# Designing an antibody Fv against a spider BTB domain

A lysine on an exposed strand, next to a pair of tyrosines, was the most distinctive residue of this site. It belonged to the target, a BTB domain-containing protein from Trichonephila inaurata madagascariensis. All structures and binding outcomes described here were computed, not measured.

Target sequence: MHLNSTRILKENLESLYKENLLCDTNLKTKTGSFPAHKSIHSARSTVFKEMFTHNMKEKNTEYVYMEDLNDDTVQRLLQFIYTATLLDLQWDSACNLYAAADKYEIPSLKSECSSFFKDCSSHYKSL

Starting Fv: VH: EVQLVESGGGLVQPGGSLRLSCATSGYDKHSDFIHWVRQAPGKGLEWVASIDTDDGSTNYNQRFKGRFTISLDKSKRTAYLQMNSLRAEDTAVYYCASNYRGPFYYWGQGTLVTVSS VL: DIQMTQSPSSLSASVGDRVTITCRASQSFDPSTSNNLHWYQQKPGKAPKVLISYVSLLESGVPSRFSGSGSGTDFTLTISSLQPEDFATYYCQHNDDESWTFGQGTKVEIK

The two are predicted to dock like this:
Amino acid sequence: MHLNSTRILKENLESLYKENLLCDTNLKTKTGSFPAHKSIHSARSTVFKEMFTHNMKEKNTEYVYMEDLNDDTVQRLLQFIYTATLLDLQWDSACNLYAAADKYEIPSLKSECSSFFKDCSSHYKSL
Amino acid sequence: EVQLVESGGGLVQPGGSLRLSCATSGYDKHSDFIHWVRQAPGKGLEWVASIDTDDGSTNYNQRFKGRFTISLDKSKRTAYLQMNSLRAEDTAVYYCASNYRGPFYYWGQGTLVTVSS
Amino acid sequence: DIQMTQSPSSLSASVGDRVTITCRASQSFDPSTSNNLHWYQQKPGKAPKVLISYVSLLESGVPSRFSGSGSGTDFTLTISSLQPEDFATYYCQHNDDESWTFGQGTKVEIK
């Protein structure tokens, strides 16, 4: 597989998200709303897969209430779900994102946050 | 595509009242809030009020102390700003805006309110 | 209510200059909303446009000469090499679950 083809696929999926096209659910926090795609979230998270396909009171699922998460965490979660990338991660954001990844069972995101923690811990020790 | 169009601006005397409208289209799943933001001539942006399009809950900038009321007619997809006891310092362009994944990505063109005797 | 104060209120700079605008909160934010800090650009006669969300996330289509940083109560927008099209007024904005507060704005004029 060509690296160019993989990059283009990521850009196309990111574009679908950024343009708010074909969204069929909305992740709602106390301060905002994040339109999203059930199929993409179900592919990336076991918890979302169960939520959108099974015995959940949210079968109509126009809204998924995430009032325990702050907007920064939800935005970065979405960025990772759609693009598999994390940008400008800081300690507090990584902690919140790790907790979200654990709650929604996204092992790859937990792994990325853990790598960030290890890098920061190494820097502290070398100082 | 999300569009917001303000209307209802105009000239009003001090102590008067005016109701602004914000007609929205294409906003099925883009945001859960509509906001009013004003800008006096040559001045900065000032948030006025917000309404949650899901449950109708409202929040206001305390500077307006009950003079302004935001409301929503879901069936018309239209938000309103009722402005009472108007003062000269309320002269401004009034924008409606909608947040998208946090910041205000969608803005109307603004409607001018002039309060003068 | 938390006030957002920008510095400077205005500046004049030449094309190619590095420009730094700060935004300071009057008191500490709740940790759950401390990163809800956004930057907008507004040109005369136009509605504002988002440049940076959540302190440092550069929005799509925004040139890489723009960057954001900060934490706690102090935040910064930087333009690494000012261009003629960057002549505008810049606003920071913070929100929690009750209020959406803009800074007073910083006008950037090209000398």
């Amino acid at each position: 597989m060509h690296l160019n083809s993989t990059r283009i696929l990521k850009e196309n999926l990111e574009s679908l998200y950024k343009e708010n096209l074909l969204c069929d659910t909305n992740l709602k926090t106390k301060t905002g709303s994040f339109p999203a795609h059930k199929s993409i979230h179900s592919a990336r998270s076991t918890v979302f897969k169960e939520m959108f396909t099974h015995n959940m009171k949210e079968k109509n699922t126009e809204y998924v209430y995430m009032e325990d998460l702050n907007d920064d965490t939800v935005q970065r979660l979405l960025q990772f779900i759609y693009t598999a990338t994390l940008l400008d991660l800081q300690w507090d954001s990584a902690c919140n994102l790790y907790a979200a990844a654990d709650k929604y069972e996204i092992p790859s995101l937990k792994s990325e946050c853990s790598s960030f923690f290890k890098d920061c811990s190494s820097h502290y020790k070398s100082l | 595509e999300v569009q917001l169009v303000e209307s209802g601006g105009g000239l009003v005397q001090p102590g008067g009242s005016l109701r602004l409208s914000c007609a929205t289209s294409g906003y099925d799943k883009h945001s859960d809030f509509i906001h009013w933001v004003r800008q006096a001539p040559g001045k900065g942006l000032e948030w006025v009020a917000s309404i949650d399009t899901d449950d109708g809950s409202t929040n206001y900038n305390q500077r307006f102390k009950g003079r302004f009321t935001i409301s929503l007619d879901k069936s018309k997809r239209t938000a309103y700003l009722q402005m009472n006891s108007l003062r000269a310092e309320d002269t401004a362009v009034y924008y409606c805006a909608s947040n998208y994944r946090g910041p205000f990505y969608y803005w109307g063109q603004g409607t001018l309110v002039t309060v003068s005797s | 209510d938390i006030q957002m104060t920008q510095s400077p209120s205005s500046l004049s700079a030449s094309v190619g200059d590095r420009v730094t605008i700060t935004c300071r909160a009057s008191q500490s934010f709740d940790p759950s909303t401390s990163n809800n800090l956004h930057w907008y650009q507004q040109k005369p006669g136009k509605a504002p446009k988002v440049l940076i969300s959540y302190v440092s996330l550069l929005e799509s289509g925004v040139p890489s000469r723009f960057s954001g940083s900060g934490s706690g109560t102090d935040f910064t927008l930087t333009i690494s090499s000012l261009q003629p099209e960057d002549f505008a007024t810049y606003y920071c904005q913070h929100n929690d679950d009750e209020s959406w507060t803009f800074g007073q704005g910083t006008k950037v004029e090209i000398k």

Numbering ran sequentially along each chain, not by an antibody scheme. Antibody residues are marked heavy-chain or light-chain, and all others are the target's.

At the start, that lysine, Lys28, formed salt bridges with heavy-chain Asp52 and Asp54. Heavy-chain Phe33 rested on Thr31 and Gly32, while heavy-chain Arg101 paired its backbone with that of Ser33 and reached Tyr17, Phe34 and Pro35. Light-chain Tyr54 lay against the helix bearing Asp71, Asp72 and Gln75.

## Asp72 and the Asn20 loop

The mutant combining heavy-chain K29T with light-chain S32Q and N35R ranked lower than the starting design. Heavy-chain Thr29 exchanged packing on Cys23 and Asp24 for a hydrogen bond to Asn26, and light-chain Gln32 bonded to the Leu69 backbone. Light-chain Arg35 gained a salt bridge with Asp72 but sat near Arg76, so repulsion may have offset the attraction.

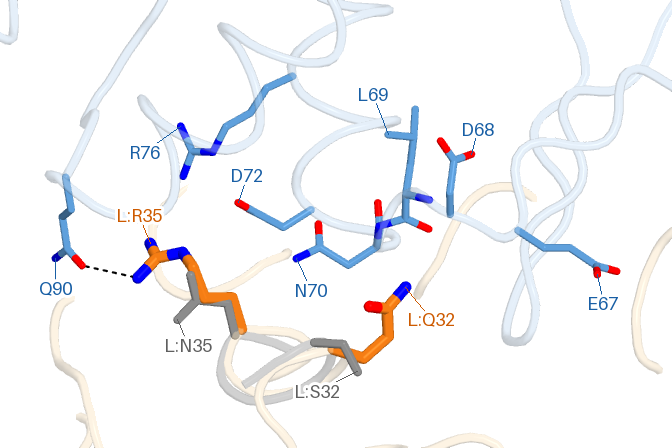
Light-chain N35R and S32Q near Asn70, Asp72 and Arg76, with old side chains gray, new ones orange and target residues blue. Here and below, any dashes link polar atoms that lie close in one sampled model; the discussion ignores those that don't recur across predictions.

Heavy-chain N99V and Y100R, in CDR-H3, outperformed the start in silico and gave the current lead. The valine, like the asparagine before it, only grazed Thr31 to Ser33. The arginine kept the tyrosine's contacts with the Lys18 backbone and Asn20 but gave up Tyr17 and Pro35. The benefit may have been indirect, since heavy-chain Phe33 now reached Lys28 and the light chain gained hydrogen bonds to Asn70 and Ser93.

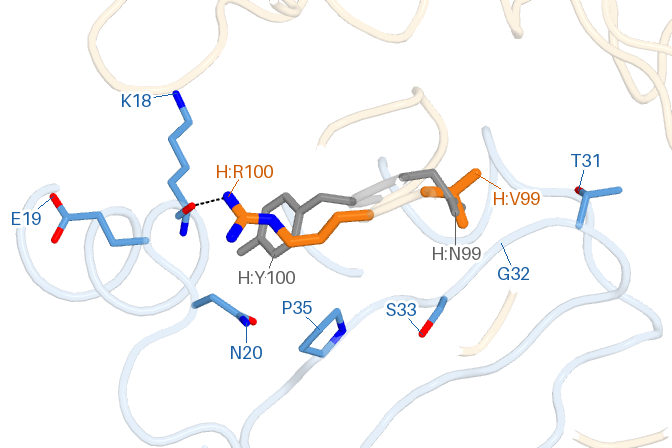
Heavy-chain Y100R and N99V with Lys18, Asn20, Gly32 and Pro35.

## Lys28 and the Ser33 strand

Heavy-chain D54N with light-chain S32D was computed to be unfavorable. Neutral heavy-chain Asn54 touched Tyr63 but lost the Lys28 salt bridge and the Tyr65 hydrogen bond, suggesting that charge mattered in CDR-H2. Light-chain Asp32 lost the serine's backbone hydrogen bond to Asn70.

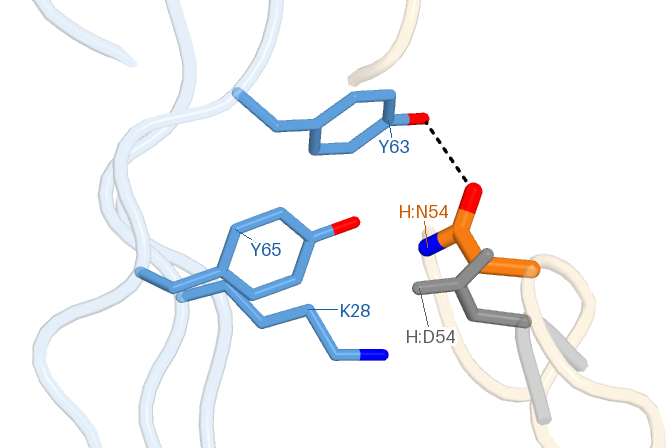
Heavy-chain D54N beside Lys28, Tyr63 and Tyr65.

Heavy-chain D54W, R101W and G102M together ranked far lower than the current lead. All three added bulk, at positions that had faced Lys28 or Phe34. Crowding was a plausible cause, but the complex could not be modelled reliably enough to read new contacts.

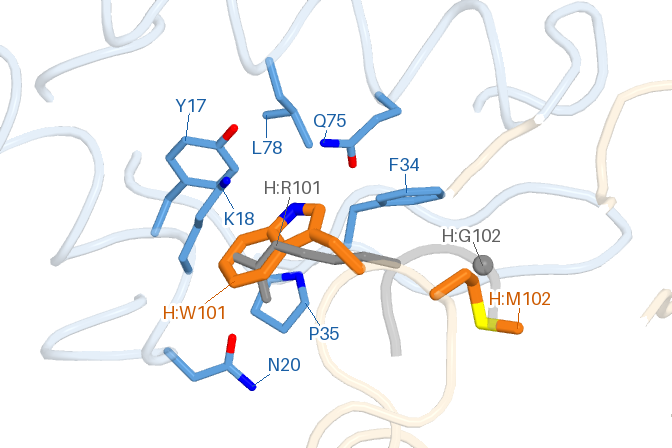
Heavy-chain R101W and G102M with Tyr17, Phe34 and Pro35.

The heavy-chain F33L, R101S and Y106W mutant underperformed in silico. The leucine lost the phenylalanine's hold on Lys28 and the Lys30 to Gly32 loop, and the serine kept only Phe34 from the arginine's network. Although the tryptophan met Lys18 and Glu19, the Fv shifted and its salt bridges to Lys28 broke.

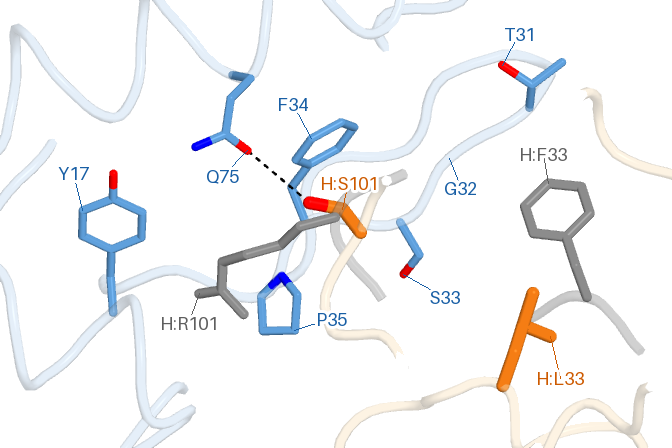
Heavy-chain R101S and F33L with Tyr17, Thr31, Gly32 and Phe34.

Heavy-chain D32E and Y106V with light-chain D97G were predicted to be deleterious. The longer heavy-chain Glu32 still touched Ser33 but lost the aspartate's hydrogen bonds to Ser33 and Tyr63, and neighboring heavy-chain Phe33 left Lys28 and Thr31. The other two positions had made only marginal contact, so a disturbed CDR-H1 seemed the likelier explanation.

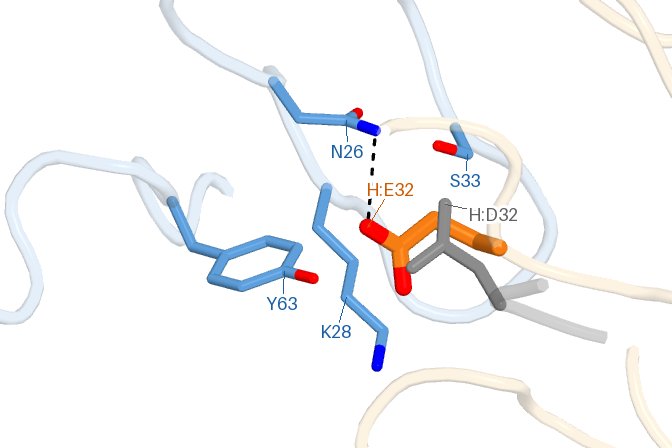
Heavy-chain D32E among Asn26, Lys28, Ser33 and Tyr63.

## The Asp71 helix and the Thr31 loop

Pairing heavy-chain D52I with light-chain Y54H was far inferior by the score. One edit removed an acidic partner of Lys28, and the other shrank the ring that had covered Asp71, Asp72 and Gln75. No dependable binding geometry emerged, and the two effects could not be separated.

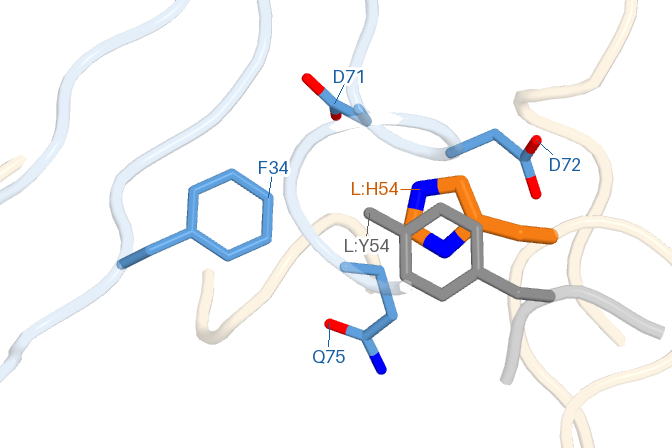
Light-chain Y54H with Phe34, Asp71, Asp72 and Gln75.

The heavy-chain reversion V99N, together with light-chain S60H, ranked far lower. The restored asparagine bonded to the Thr31 backbone, while the histidine only brushed Lys18. Heavy-chain Phe33 lost Lys28, however, and heavy-chain Arg100 lost its bond to Lys18. The new hydrogen bond may have come at the expense of the surrounding fit.

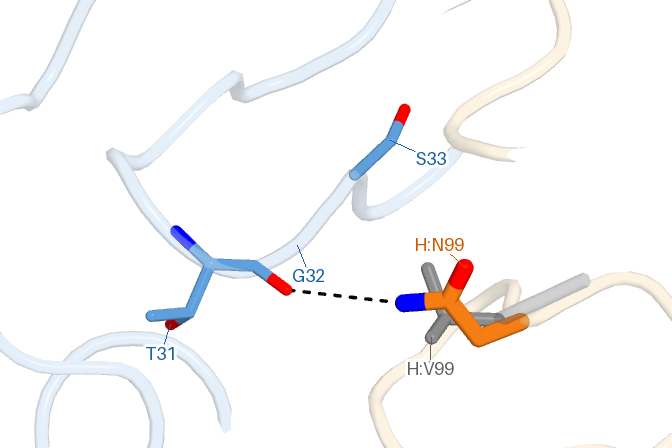
Heavy-chain V99N beside Thr31, Gly32 and Ser33.

## Phe34 and the tyrosines beside Lys28

Heavy-chain K29N, D52E and R101V were computed to be strongly unfavorable. The glutamate preserved the Lys28 salt bridge, but the asparagine lost contact with Glu62. The valine lay against Gly32, Phe34 and Asp71 without the arginine's hydrogen bonds. As the Fv shifted, backbone pairing with Ser33 passed to heavy-chain Arg100, and heavy-chain Phe33 came away from Lys28, Thr31 and Gly32.

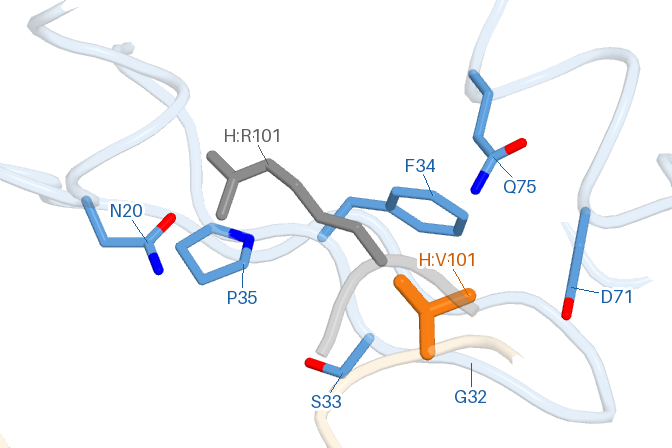
Heavy-chain R101V with Gly32, Ser33, Phe34 and Asp71.

A mutant carrying heavy-chain D54E and R101Y plus light-chain D97T underperformed by a wide margin in silico. The glutamate retained its bonds to Lys28 and Tyr65, and the threonine settled against Lys30 and Thr31. Heavy-chain Tyr101 contacted Tyr17, Phe34, Pro35 and Leu78 but lacked the Ser33 backbone pairing, and light-chain Ser56 lost its bond to Asp88. Added packing apparently did not compensate.

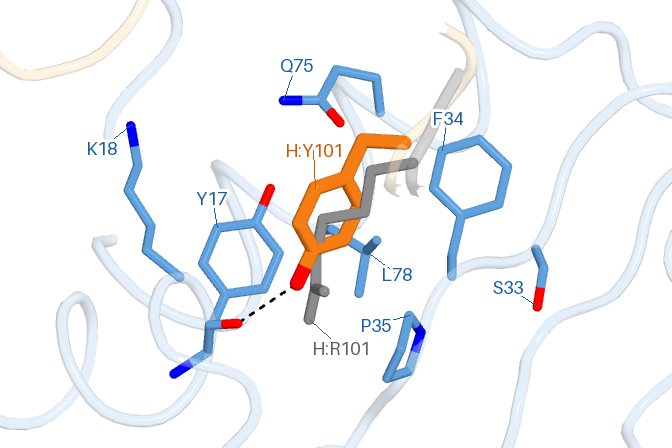
Heavy-chain R101Y among Tyr17, Ser33, Phe34, Pro35 and Leu78.

Heavy-chain D54Y with light-chain P31N and D97Q ranked lower. The new ring lay against Tyr63 and Tyr65, replacing the aspartate's bonds to Lys28 and Tyr65, which may have been a poor exchange. Light-chain Asn31 stayed peripheral, and light-chain Gln97 made closer contact with Lys30 and Thr31.

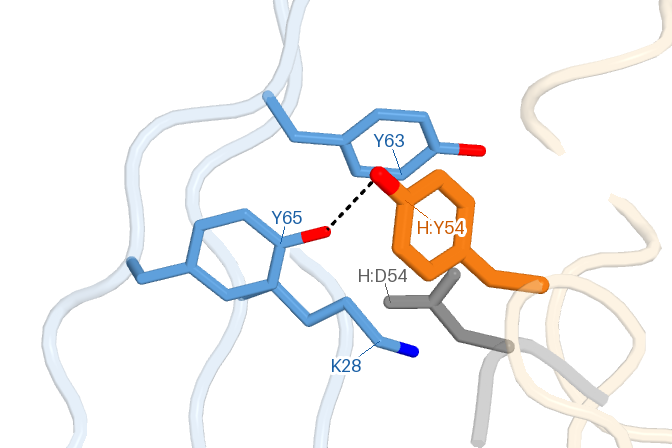
Heavy-chain D54Y beside Lys28, Tyr63 and Tyr65.

## The light-chain flank

Light-chain S32V, S60N and N95M were predicted to be strongly deleterious. They added packing on Asn70, Lys18 and Thr31, respectively, and the backbone bond to Asn70 survived. The only loss was the packing of heavy-chain Arg101 against Pro35, so the contacts did not explain so large a drop.

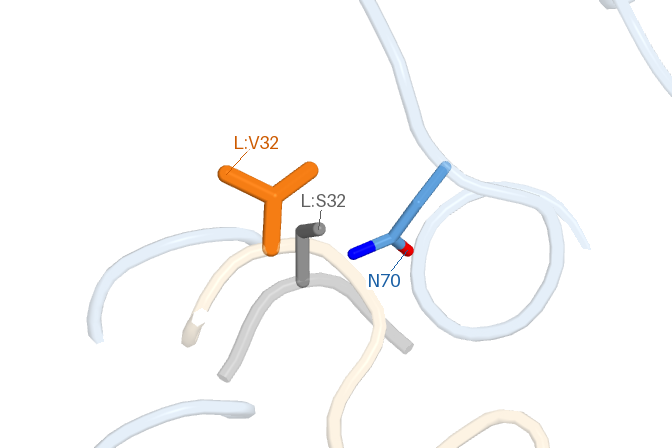
Light-chain S32V next to Asn70.

Light-chain S32T, Y54H and D97N proved inferior by the score. The threonine kept the Asn70 bond, and the asparagine touched Thr31. The histidine reached Gln75 but no longer Asp71 or Asp72, suggesting that tyrosine's larger ring spanned this helix better.

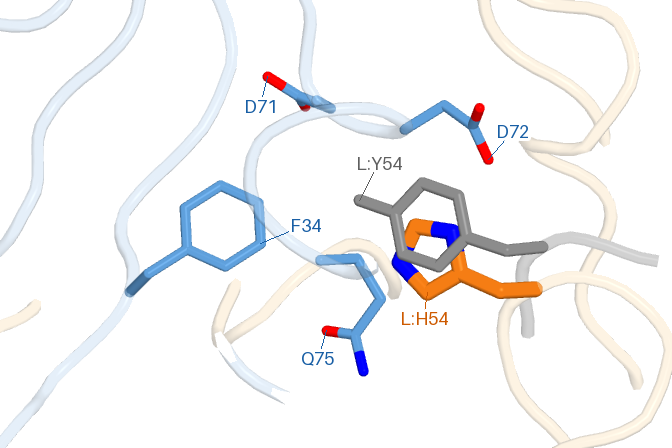
Light-chain Y54H facing Asp71, Asp72 and Gln75.

## The heavy-chain loops around Ser33

Heavy-chain R101N with light-chain D30S and S32D ranked higher, and all three edits passed into the current lead. Heavy-chain Asn101 gave up Tyr17, Asn20 and Pro35 but kept Phe34 and the Ser33 backbone pairing, while heavy-chain Arg100 took over Pro35. No other replacement for heavy-chain Arg101 had shown that pairing, so it may have mattered more than side-chain reach. Light-chain Ser30 made no stable contact, and light-chain Asp32 only skimmed Asn70. No edit could be credited alone.

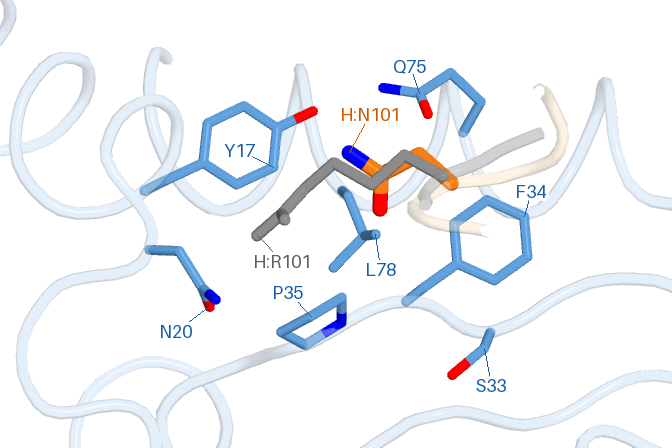
Heavy-chain R101N with Tyr17, Ser33, Phe34 and Pro35.

Adding heavy-chain S31V and D32L and light-chain V55A was predicted to be beneficial, and these edits were kept. Heavy-chain Asp32 had by then touched only Ser33, whereas the leucine nestled among Asn26, Lys28, Ser33 and Tyr63. The backbone of heavy-chain His30 also gained a bond to Ser33. Neither of the other edited residues held a stable target contact, making the leucine's nonpolar packing a likely but unisolated cause.

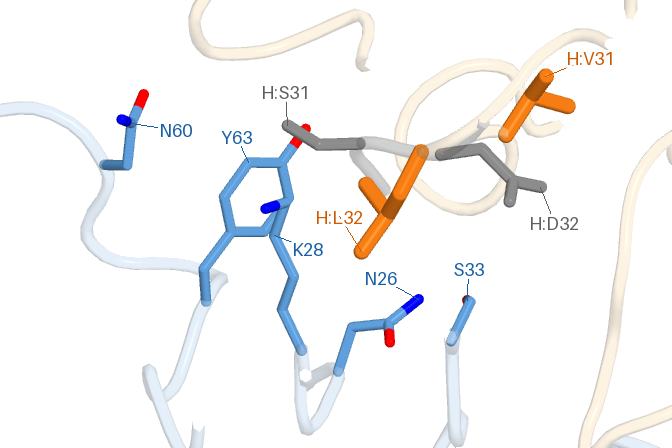
Heavy-chain D32L and S31V with Asn26, Lys28, Ser33 and Tyr63.

## The whole interface

That mutant was the best overall. It ranked far higher than the start, and its interface was predicted with confidence. It carried heavy-chain S31V, D32L, N99V, Y100R and R101N, and light-chain D30S, S32D and V55A.

Final Fv: VH: EVQLVESGGGLVQPGGSLRLSCATSGYDKHVLFIHWVRQAPGKGLEWVASIDTDDGSTNYNQRFKGRFTISLDKSKRTAYLQMNSLRAEDTAVYYCASVRNGPFYYWGQGTLVTVSS VL: DIQMTQSPSSLSASVGDRVTITCRASQSFSPDTSNNLHWYQQKPGKAPKVLISYASLLESGVPSRFSGSGSGTDFTLTISSLQPEDFATYYCQHNDDESWTFGQGTKVEIK

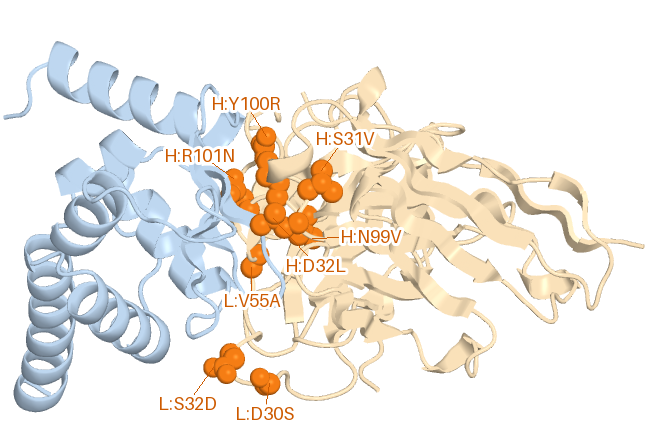
The final complex, with the target pale blue, the Fv pale orange and side chains that differ from the start as orange spheres.

Because edits always came in groups, the preferences at single positions remained inferences. Around Lys28, the predictions favored nonpolar packing from heavy-chain Leu32 and Phe33, beside short acids at heavy-chain positions 52 and 54. In the final model, heavy-chain Asp52 held the salt bridge despite nearby Glu67, while heavy-chain Asp54 engaged Tyr63 and Tyr65.

Along the Ser33 strand, they favored a compact heavy-chain Val99, a long heavy-chain Arg100 reaching Lys18 and Pro35, and a residue that preserved backbone pairing, as heavy-chain Asn101 did. On the Asp71 helix, they favored the broad ring of light-chain Tyr54 and the neutral hydrogen bonding of light-chain Asn35.

The predictions argued against large aromatics at heavy-chain positions 54 and 101, removing the acids near Lys28, and placing positive charge beside Arg76. They also gave little reason to chase extra contacts at the rim, especially at the cost of the heavy chain's fit from Lys28 to Pro35.